# Side-chain edits at the interface between a minibinder and an acyl-CoA thioesterase

The target is a YbgC/FadM family acyl-CoA thioesterase from Actinomycetes: MAERNGPIVRMPLRVRYHECDQQGIVFHAHYLAYADMASFEVFKALFGSHAVLLERGVDVVVAESTVRYLAPCRFDDDLSVEPHVERLGTTSLALRYEIRRDGTLAAEVTNRYVWVDPEALRPTAPPGDVRDAFREFT

The starting design is a 93-residue minibinder: GRRLVTVRGALRVTLERRPEDARPGNPGQPDRETFAIVDADDPETPADVFVRGIVGQMPLVVEATRRALAELAATDARTATVVLPFEARVIER

In silico complex, binder last:
Amino acid sequence: MAERNGPIVRMPLRVRYHECDQQGIVFHAHYLAYADMASFEVFKALFGSHAVLLERGVDVVVAESTVRYLAPCRFDDDLSVEPHVERLGTTSLALRYEIRRDGTLAAEVTNRYVWVDPEALRPTAPPGDVRDAFREFT
Amino acid sequence: GRRLVTVRGALRVTLERRPEDARPGNPGQPDRETFAIVDADDPETPADVFVRGIVGQMPLVVEATRRALAELAATDARTATVVLPFEARVIER
């Protein structure tokens, strides 16, 4: 079985005016939104859509997020959001979203996910094949 | 069958400022922020019910972050922690 080290996807993103403070710099809460947008690209790549997870009786929610700010992103910058598997265990998943401007790492969002029942929003175990789809990128 | 029930949680935000940061591209922004969904009555304990996690609480994220920034601006502290409670409706199984 081939080992995978690269990002699951590369999501292009153009910084919009409403994401920026008065100095034209991305307000830090929006980095969480960038990671969330990229997570749907991950679900599309691995499962065809997020809806497939819901049909399988699971969803993921972000229980904890850590953002590292390395360099500012500004209005109209072209960014690439690149999710990597940071940790994959039996019941744990962490994705690290590298946010790059012109190839240079500008910010990093690490999300710790909890697998949940989509209706009750309580922790549940993922189906083994759902969890194993991420293994190819560890 | 199913009914909606109200559960309580909280968003905890810890904002770390490094004014001596070697990365000059981040004037006035924190070096690191950590966001967690926690128990409403004990913010050191993770929540056991989630409503779309942190992304589902973006107005709280913005508010908590602004309060933490204001605290750091008013002191020489290197970190600030803000906890904002929320209520969410979930489906009882």

The site centres on a target strand running from Val61 to Tyr69, which pairs with the binder's second strand. On one side, the binder's first helix meets target Phe27, His28, Ala29, Leu32 and Asp36. On the other, a binder loop approaches target Arg112, Val114 and the loop from Asp117 to Pro123.

All structures and outcomes here are computational predictions, not measurements. Each design is made from, and compared with, the baseline, meaning the best design so far.

## The loops and the paired strand

The first design has glutamate in place of Pro19, which makes no lasting contact, and leucine in place of Gln29, which grazes target Val26, His28 and Tyr69. It is predicted to match the baseline. Leu29 rests against target His28 and Tyr69 while Glu19 stays free, so the added nonpolar contact seems to be worth little.

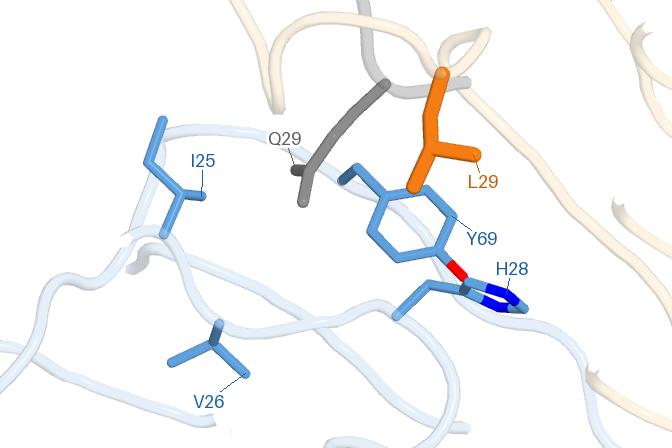
Leucine in place of Gln29 near target His28 and Tyr69, with the old side chain gray, the new one orange and target residues blue. Each close-up shows one of several predicted models, with close polar atoms joined by dashes; only those that persist from model to model count as bonds in the text.

Next, threonine goes in place of Ile54, which lies against target Val62, Glu64 and Ser65 and shares a backbone hydrogen bond with Val62. Leucine goes in place of Ile91, which skims target Glu119 and Ala120. In the model, the binder is no more or less sticky. Leu91 settles against target Glu119, but Thr54 keeps no stable contact, suggesting that the isoleucine's contacts are dispensable or compensated.

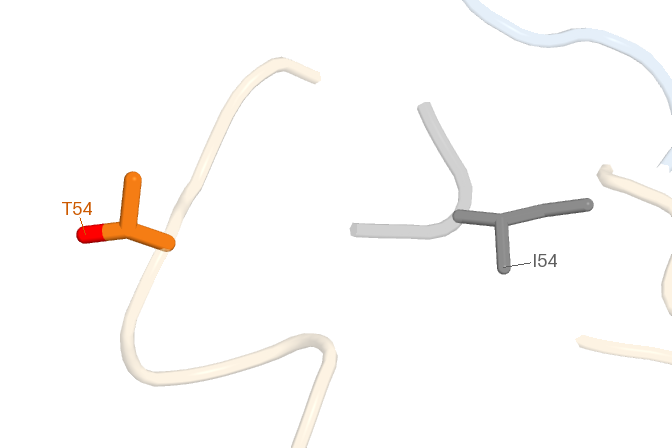
Threonine in place of Ile54, with the old binder overlaid on the new pose and no target residue near enough to draw.

Isoleucine in place of Val51, which leans on target Leu121, comes with glutamate in place of Val90, which only brushes it. Predicted binding is unchanged. Ile51 makes glancing contact and Glu90 none that lasts, so these positions probably need little grip on that leucine.

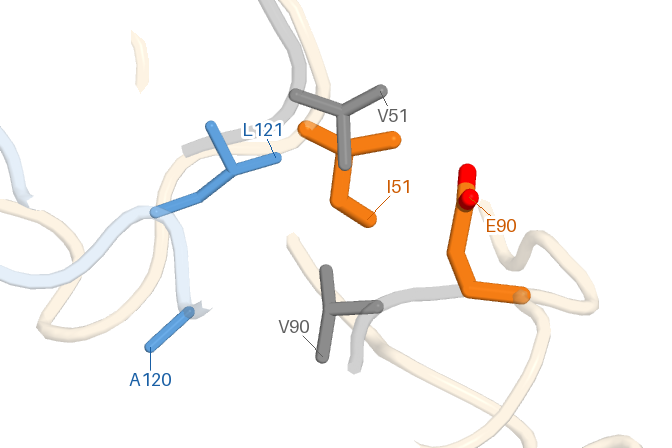
Isoleucine in place of Val51 and glutamate in place of Val90, near target Ala120 and Leu121.

Within the paired strand, arginine goes in place of Phe35 and phenylalanine in place of Ala36. Phe35 sits against target Leu32 and Ser65 and bonds to the Ser65 backbone, while Ala36 grazes target Ala63 and Glu64. The binder is predicted to hold on far more loosely, and no reliable pose emerges. Either a charge beside target Leu32 or a bulky ring at position 36 could disrupt the pairing.

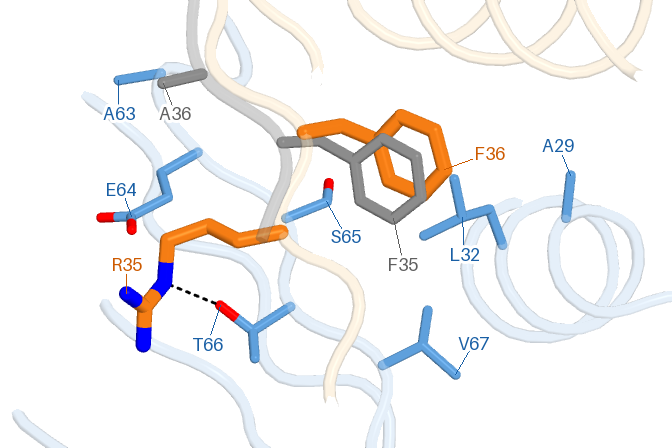
Arginine in place of Phe35 and phenylalanine in place of Ala36, with target Leu32 and Ala63 to Val67.

Another design has leucine in place of Arg52, lightly touching target Val61 and Leu121, and glutamate in place of Arg66, lightly touching target Phe27. It is expected to bind about as tightly as the baseline. Leu52 still skims target Val61 and Glu66 skims Phe27, so neither positive charge appears essential.

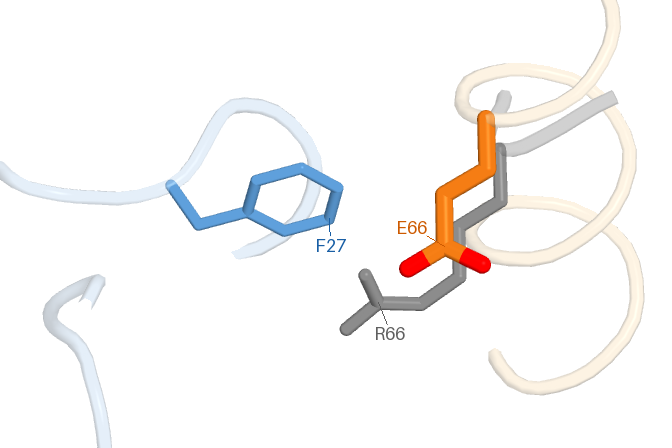
Glutamate in place of Arg66, beside target Phe27.

Tyrosine then goes in place of Arg23, which contacts target Leu70 and lies near the like charge of target Arg68. Aspartate goes in place of Val49, which rests on target Arg122. This binder matches the baseline in prediction. Both new residues make only faint contact, and Asp49 forms no salt bridge. Binder Asn26 gains contact with target Ala71 as binder Phe50 loses its backbone bond to target Leu121, changes that may cancel.

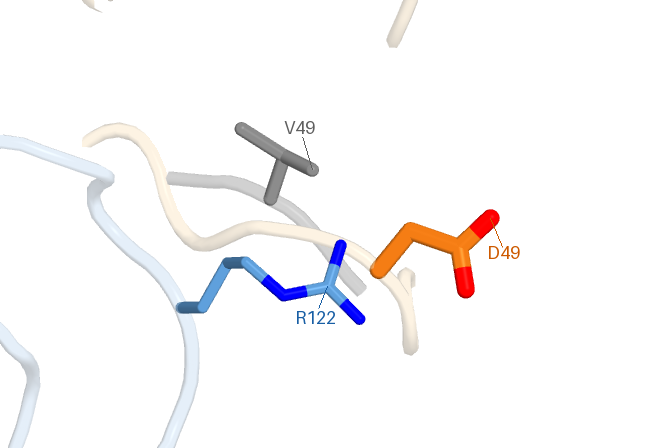
Aspartate in place of Val49 near target Arg122, with the old binder overlaid on the new pose.

## The strand's ends and the adjoining helix

Phenylalanine in place of Arg32, which lies against target Thr66 and near Arg68, is paired with isoleucine in place of Arg66, at the margin of target Phe27. The edits render the modelled binder far less sticky, with no dependable pose. Since position 66 has accepted glutamate, suspicion falls on the ring at this polar stretch of the target strand, although isoleucine may contribute.

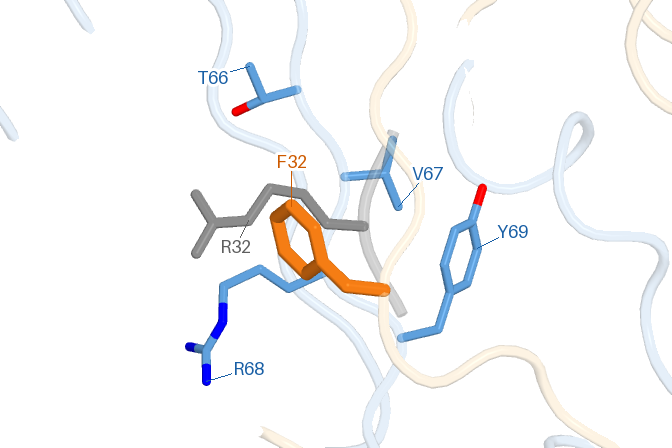
Phenylalanine in place of Arg32, opposite target Thr66 to Tyr69.

The following design has glycine in place of Asp48, which brushes target Arg122 and Pro123, and leucine in place of binder Val61, which contacts target Leu32. It is predicted to be a much poorer binder and cannot be placed with confidence. Glycine may loosen the loop, or leucine may crowd the helix interface.

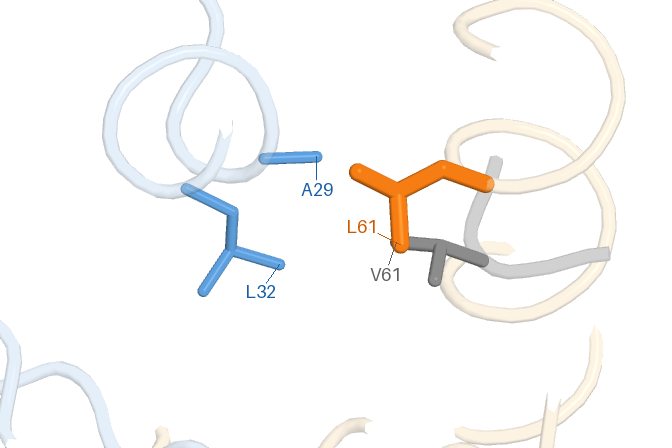
Leucine in place of binder Val61, near target Ala29 and Leu32.

Arginine goes in place of Asp31, whose backbone bonds to target Tyr69, and glutamate in place of Pro46, which has no lasting contact. The binder is predicted to hold on more tightly, and both edits enter the baseline. Arg31 keeps the backbone bond, Glu46 forms a salt bridge with target Arg112, and binder Ala36 settles against target Glu64. The new charge pair is a plausible cause, though neither edit is tested alone.

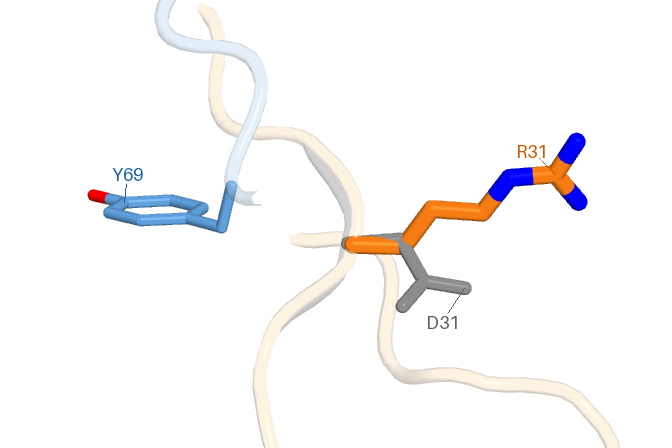
Arginine in place of Asp31, beside target Tyr69.

Leucine in place of Arg52 returns, now with isoleucine in place of Gly53. Both old residues graze target Val61, with Arg52 also near Leu121 and Gly53 near Val62. This variant is expected to bind far less tightly. Leu52 meets target Val62, but Ile53 finds no partner, and neighbouring binder residues lose contacts with target Val62, Leu121 and Arg122. Because Leu52 was tolerated earlier, the likelier cause is the loss of glycine, whose flexibility may let the loop turn into the helix.

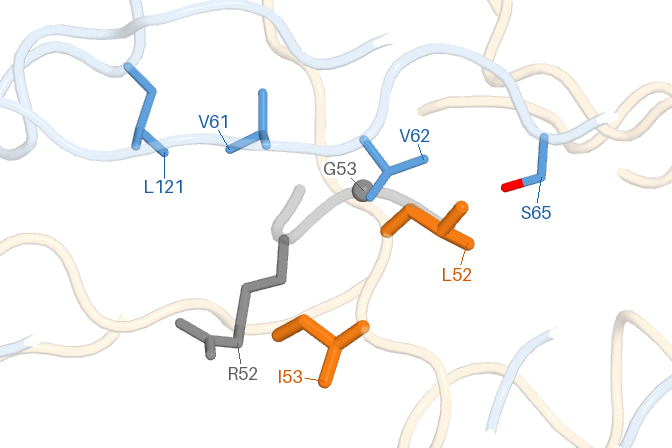
Leucine in place of Arg52 and isoleucine in place of Gly53, with target Val61, Val62, Ser65 and Leu121.

Valine in place of Arg32, which lies against target Thr66, accompanies methionine in place of Asp48, which skims target Pro123. The binder is predicted to underperform the baseline. Both replacements touch the target only lightly, and binder Glu33 no longer rests against target His28. Both positions may prefer their polar residues, but the effects cannot be separated.

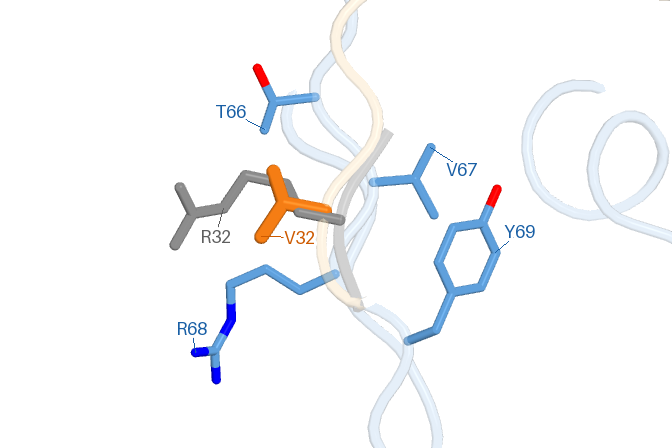
Valine in place of Arg32, opposite target Thr66 to Tyr69.

## Around target His28, Leu32 and Tyr69

Arginine goes in place of Glu33, which lies against target His28 and Tyr69 and hydrogen-bonds to both. Alanine goes in place of Val55, which contacts target Asp36. The modelled binder becomes less sticky. Arg33 keeps the His28 bond but not the Tyr69 bond, and Ala55 meets target Leu32 instead. Binder Pro30 loses contact with both rings, so the long arginine may be unsettling this corner, though the smaller alanine could also matter.

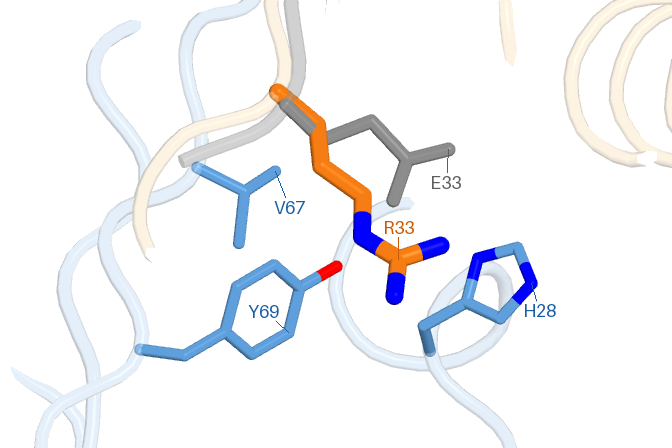
Arginine in place of Glu33, with target His28, Val67 and Tyr69.

Asparagine in place of Phe35, the neighbour of target Leu32 and Ser65, comes with leucine in place of Ile37, whose backbone bonds to target Ala63. The prediction is a much poorer binder with no trustworthy pose. Both polar replacements of Phe35 coincide with this result, suggesting that its hydrophobic ring matters, although each has a companion edit.

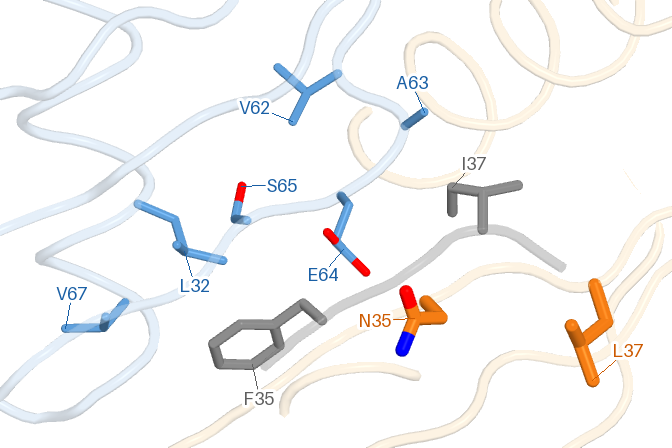
Asparagine in place of Phe35 and leucine in place of Ile37, overlaid on the earlier pose with target Leu32 and Val62 to Ser65.

Isoleucine next goes in place of Glu33, the hydrogen-bond partner of target His28 and Tyr69, and phenylalanine in place of Ile54, which lies along target Val62, Glu64 and Ser65. The binder is predicted to hold on about as tightly as the baseline. Ile33 keeps contact with both rings without bonding to them. Phe54 reaches target Leu32 but lacks the backbone bond to Val62, and the helix loses contacts with target His28 and Ala29. Gains and losses may balance.

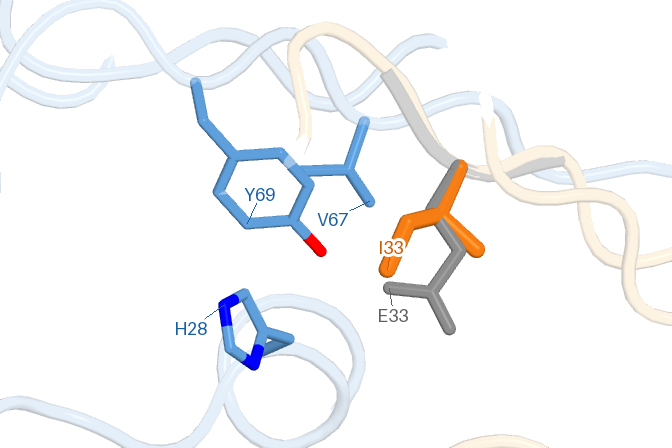
Isoleucine in place of Glu33, with target His28, Val67 and Tyr69.

Another variant has valine in place of Pro30, which rests on target His28 and Tyr69, and arginine in place of binder Val61, which rests on target Ala29 and Leu32. It is expected to bind less tightly. Val30 retains only Tyr69 and Arg61 only Leu32. As with leucine earlier, a larger residue at binder position 61 may fit this nonpolar patch poorly, though the lost proline could contribute.

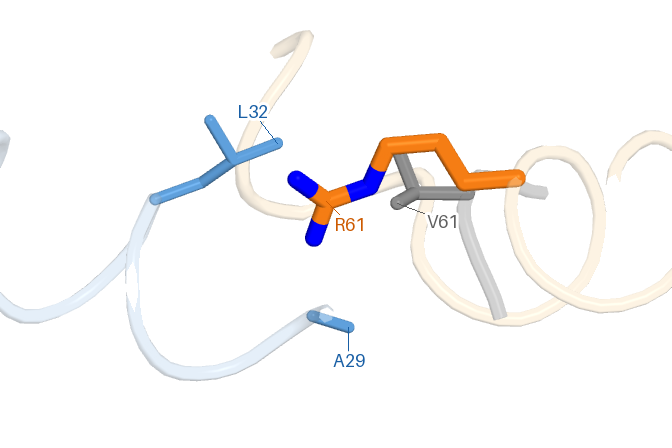
Arginine in place of binder Val61, near target Ala29 and Leu32.

## The outer loops and neighbouring contacts

Glycine goes in place of Arg31, backbone-bonded to target Tyr69, and tyrosine in place of Glu46, the partner of target Arg112. This binder is predicted to underperform the baseline. Gly31 preserves the backbone bond, while Tyr46 gives up the salt bridge and merely skims target Leu121 to Pro123. This supports a role for the charge pair, although glycine may also destabilize the strand.

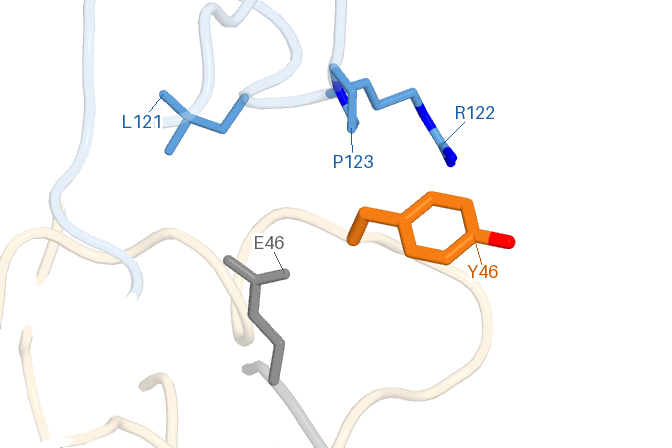
Tyrosine in place of Glu46 near target Leu121, Arg122 and Pro123, with the old binder overlaid on the new pose.

Phenylalanine in place of Ile37, backbone-bonded to target Ala63, is combined with methionine in place of Phe50, which covers target Val61, Ala63 and Val114 and bonds to the Leu121 backbone. The edits make the modelled binder less sticky. Both new residues are reduced to glancing contacts, without either backbone bond. The strand pairing probably frays while a hydrophobic patch loses its cover.

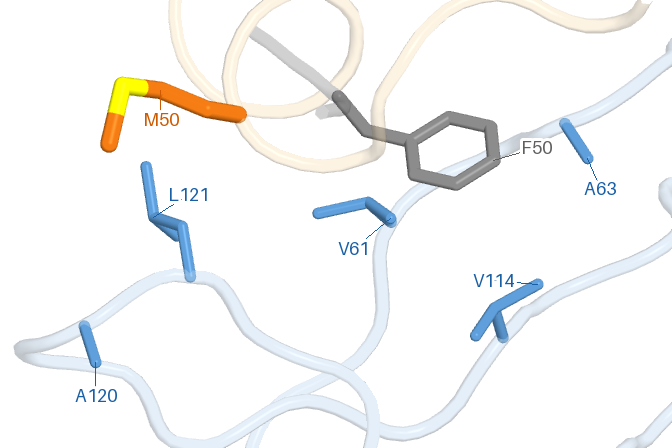
Methionine in place of Phe50, with target Val61, Ala63, Val114 and Leu121.

Isoleucine in place of Glu33, which bonds to target His28 and Tyr69, returns with alanine in place of Val51, now only brushing target Leu121. The result is predicted to be a better binder, and both edits join the baseline. Ile33 lies against both rings and keeps the backbone bond to target Val67, while Ala51 grazes target Val61 and Leu121. Binder Gln29 now bonds to target His28 and binder Arg52 leans on Leu121, although other contacts lapse, including Phe50's backbone bond. Ile33 brought no gain alongside Phe54, so the benefit may depend on the combination.

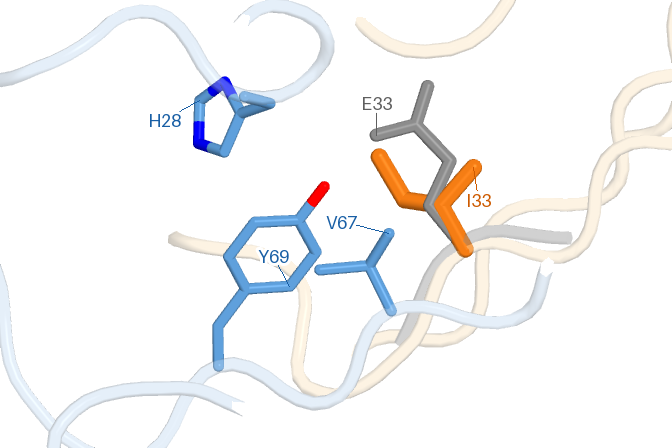
Isoleucine in place of Glu33, beside target His28, Val67 and Tyr69.

Valine goes in place of Thr65, which contacts target Phe27, and lysine in place of Leu69, which contacts target His28. The binder is predicted to hold on about as tightly as the baseline, and the edits are not kept. Val65 only skims target Ala29 and Lys69 His28, while binder Ile91 gains a backbone bond to target Glu119. This end of the helix appears tolerant.

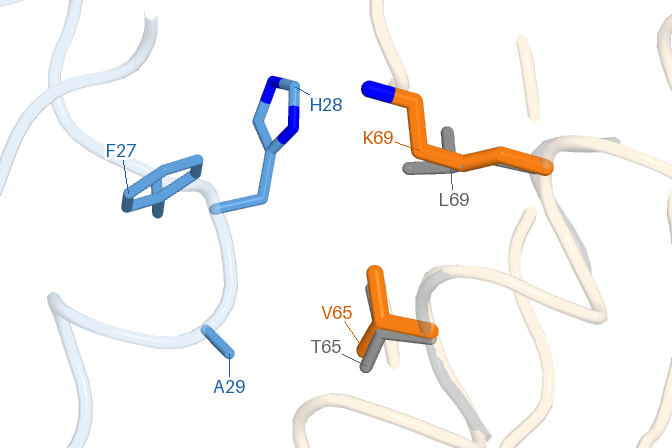
Valine in place of Thr65 and lysine in place of Leu69, near target Phe27, His28 and Ala29.

## What the target asks of a binder

The best design carries Arg31, Ile33, Glu46 and Ala51, has a confidently modelled interface, and is predicted to bind better than the starting design: GRRLVTVRGALRVTLERRPEDARPGNPGQPRRITFAIVDADDPETEADVFARGIVGQMPLVVEATRRALAELAATDARTATVVLPFEARVIER

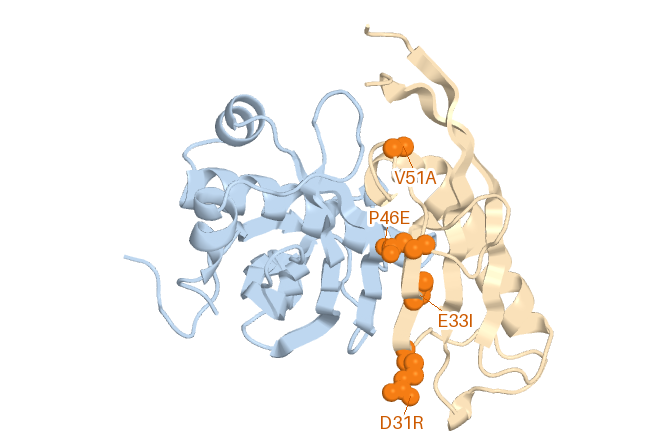
The final complex, with the target pale blue, the binder pale orange and side chains that differ from the start as orange spheres.

Since every edit comes in a pair, preferences at single positions remain inferences. The predictions favor an intact strand pairing, with binder residues 31, 33, 35 and 37 bonded to the backbones of target Tyr69, Val67, Ser65 and Ala63. They favor aromatic rings at binder positions 35 and 50, covering target Leu32 and the Ala63 and Val114 patch respectively, and an acid at 46 to meet target Arg112. Position 33 accepts glutamate or isoleucine against target His28 and Tyr69, and the best design combines isoleucine there with a small residue at 51.

The predictions also favor keeping binder Pro30, Arg32, Ile37, Asp48, Gly53 and Val61. The edits to avoid are polar residues at 35, hydrophobic ones at 32, bulk at 53 or 61, and probably arginine at 33. Binder positions 54, 65 and 69 appear more forgiving, and added hydrophobic contact at the rim brings no predicted gain in itself.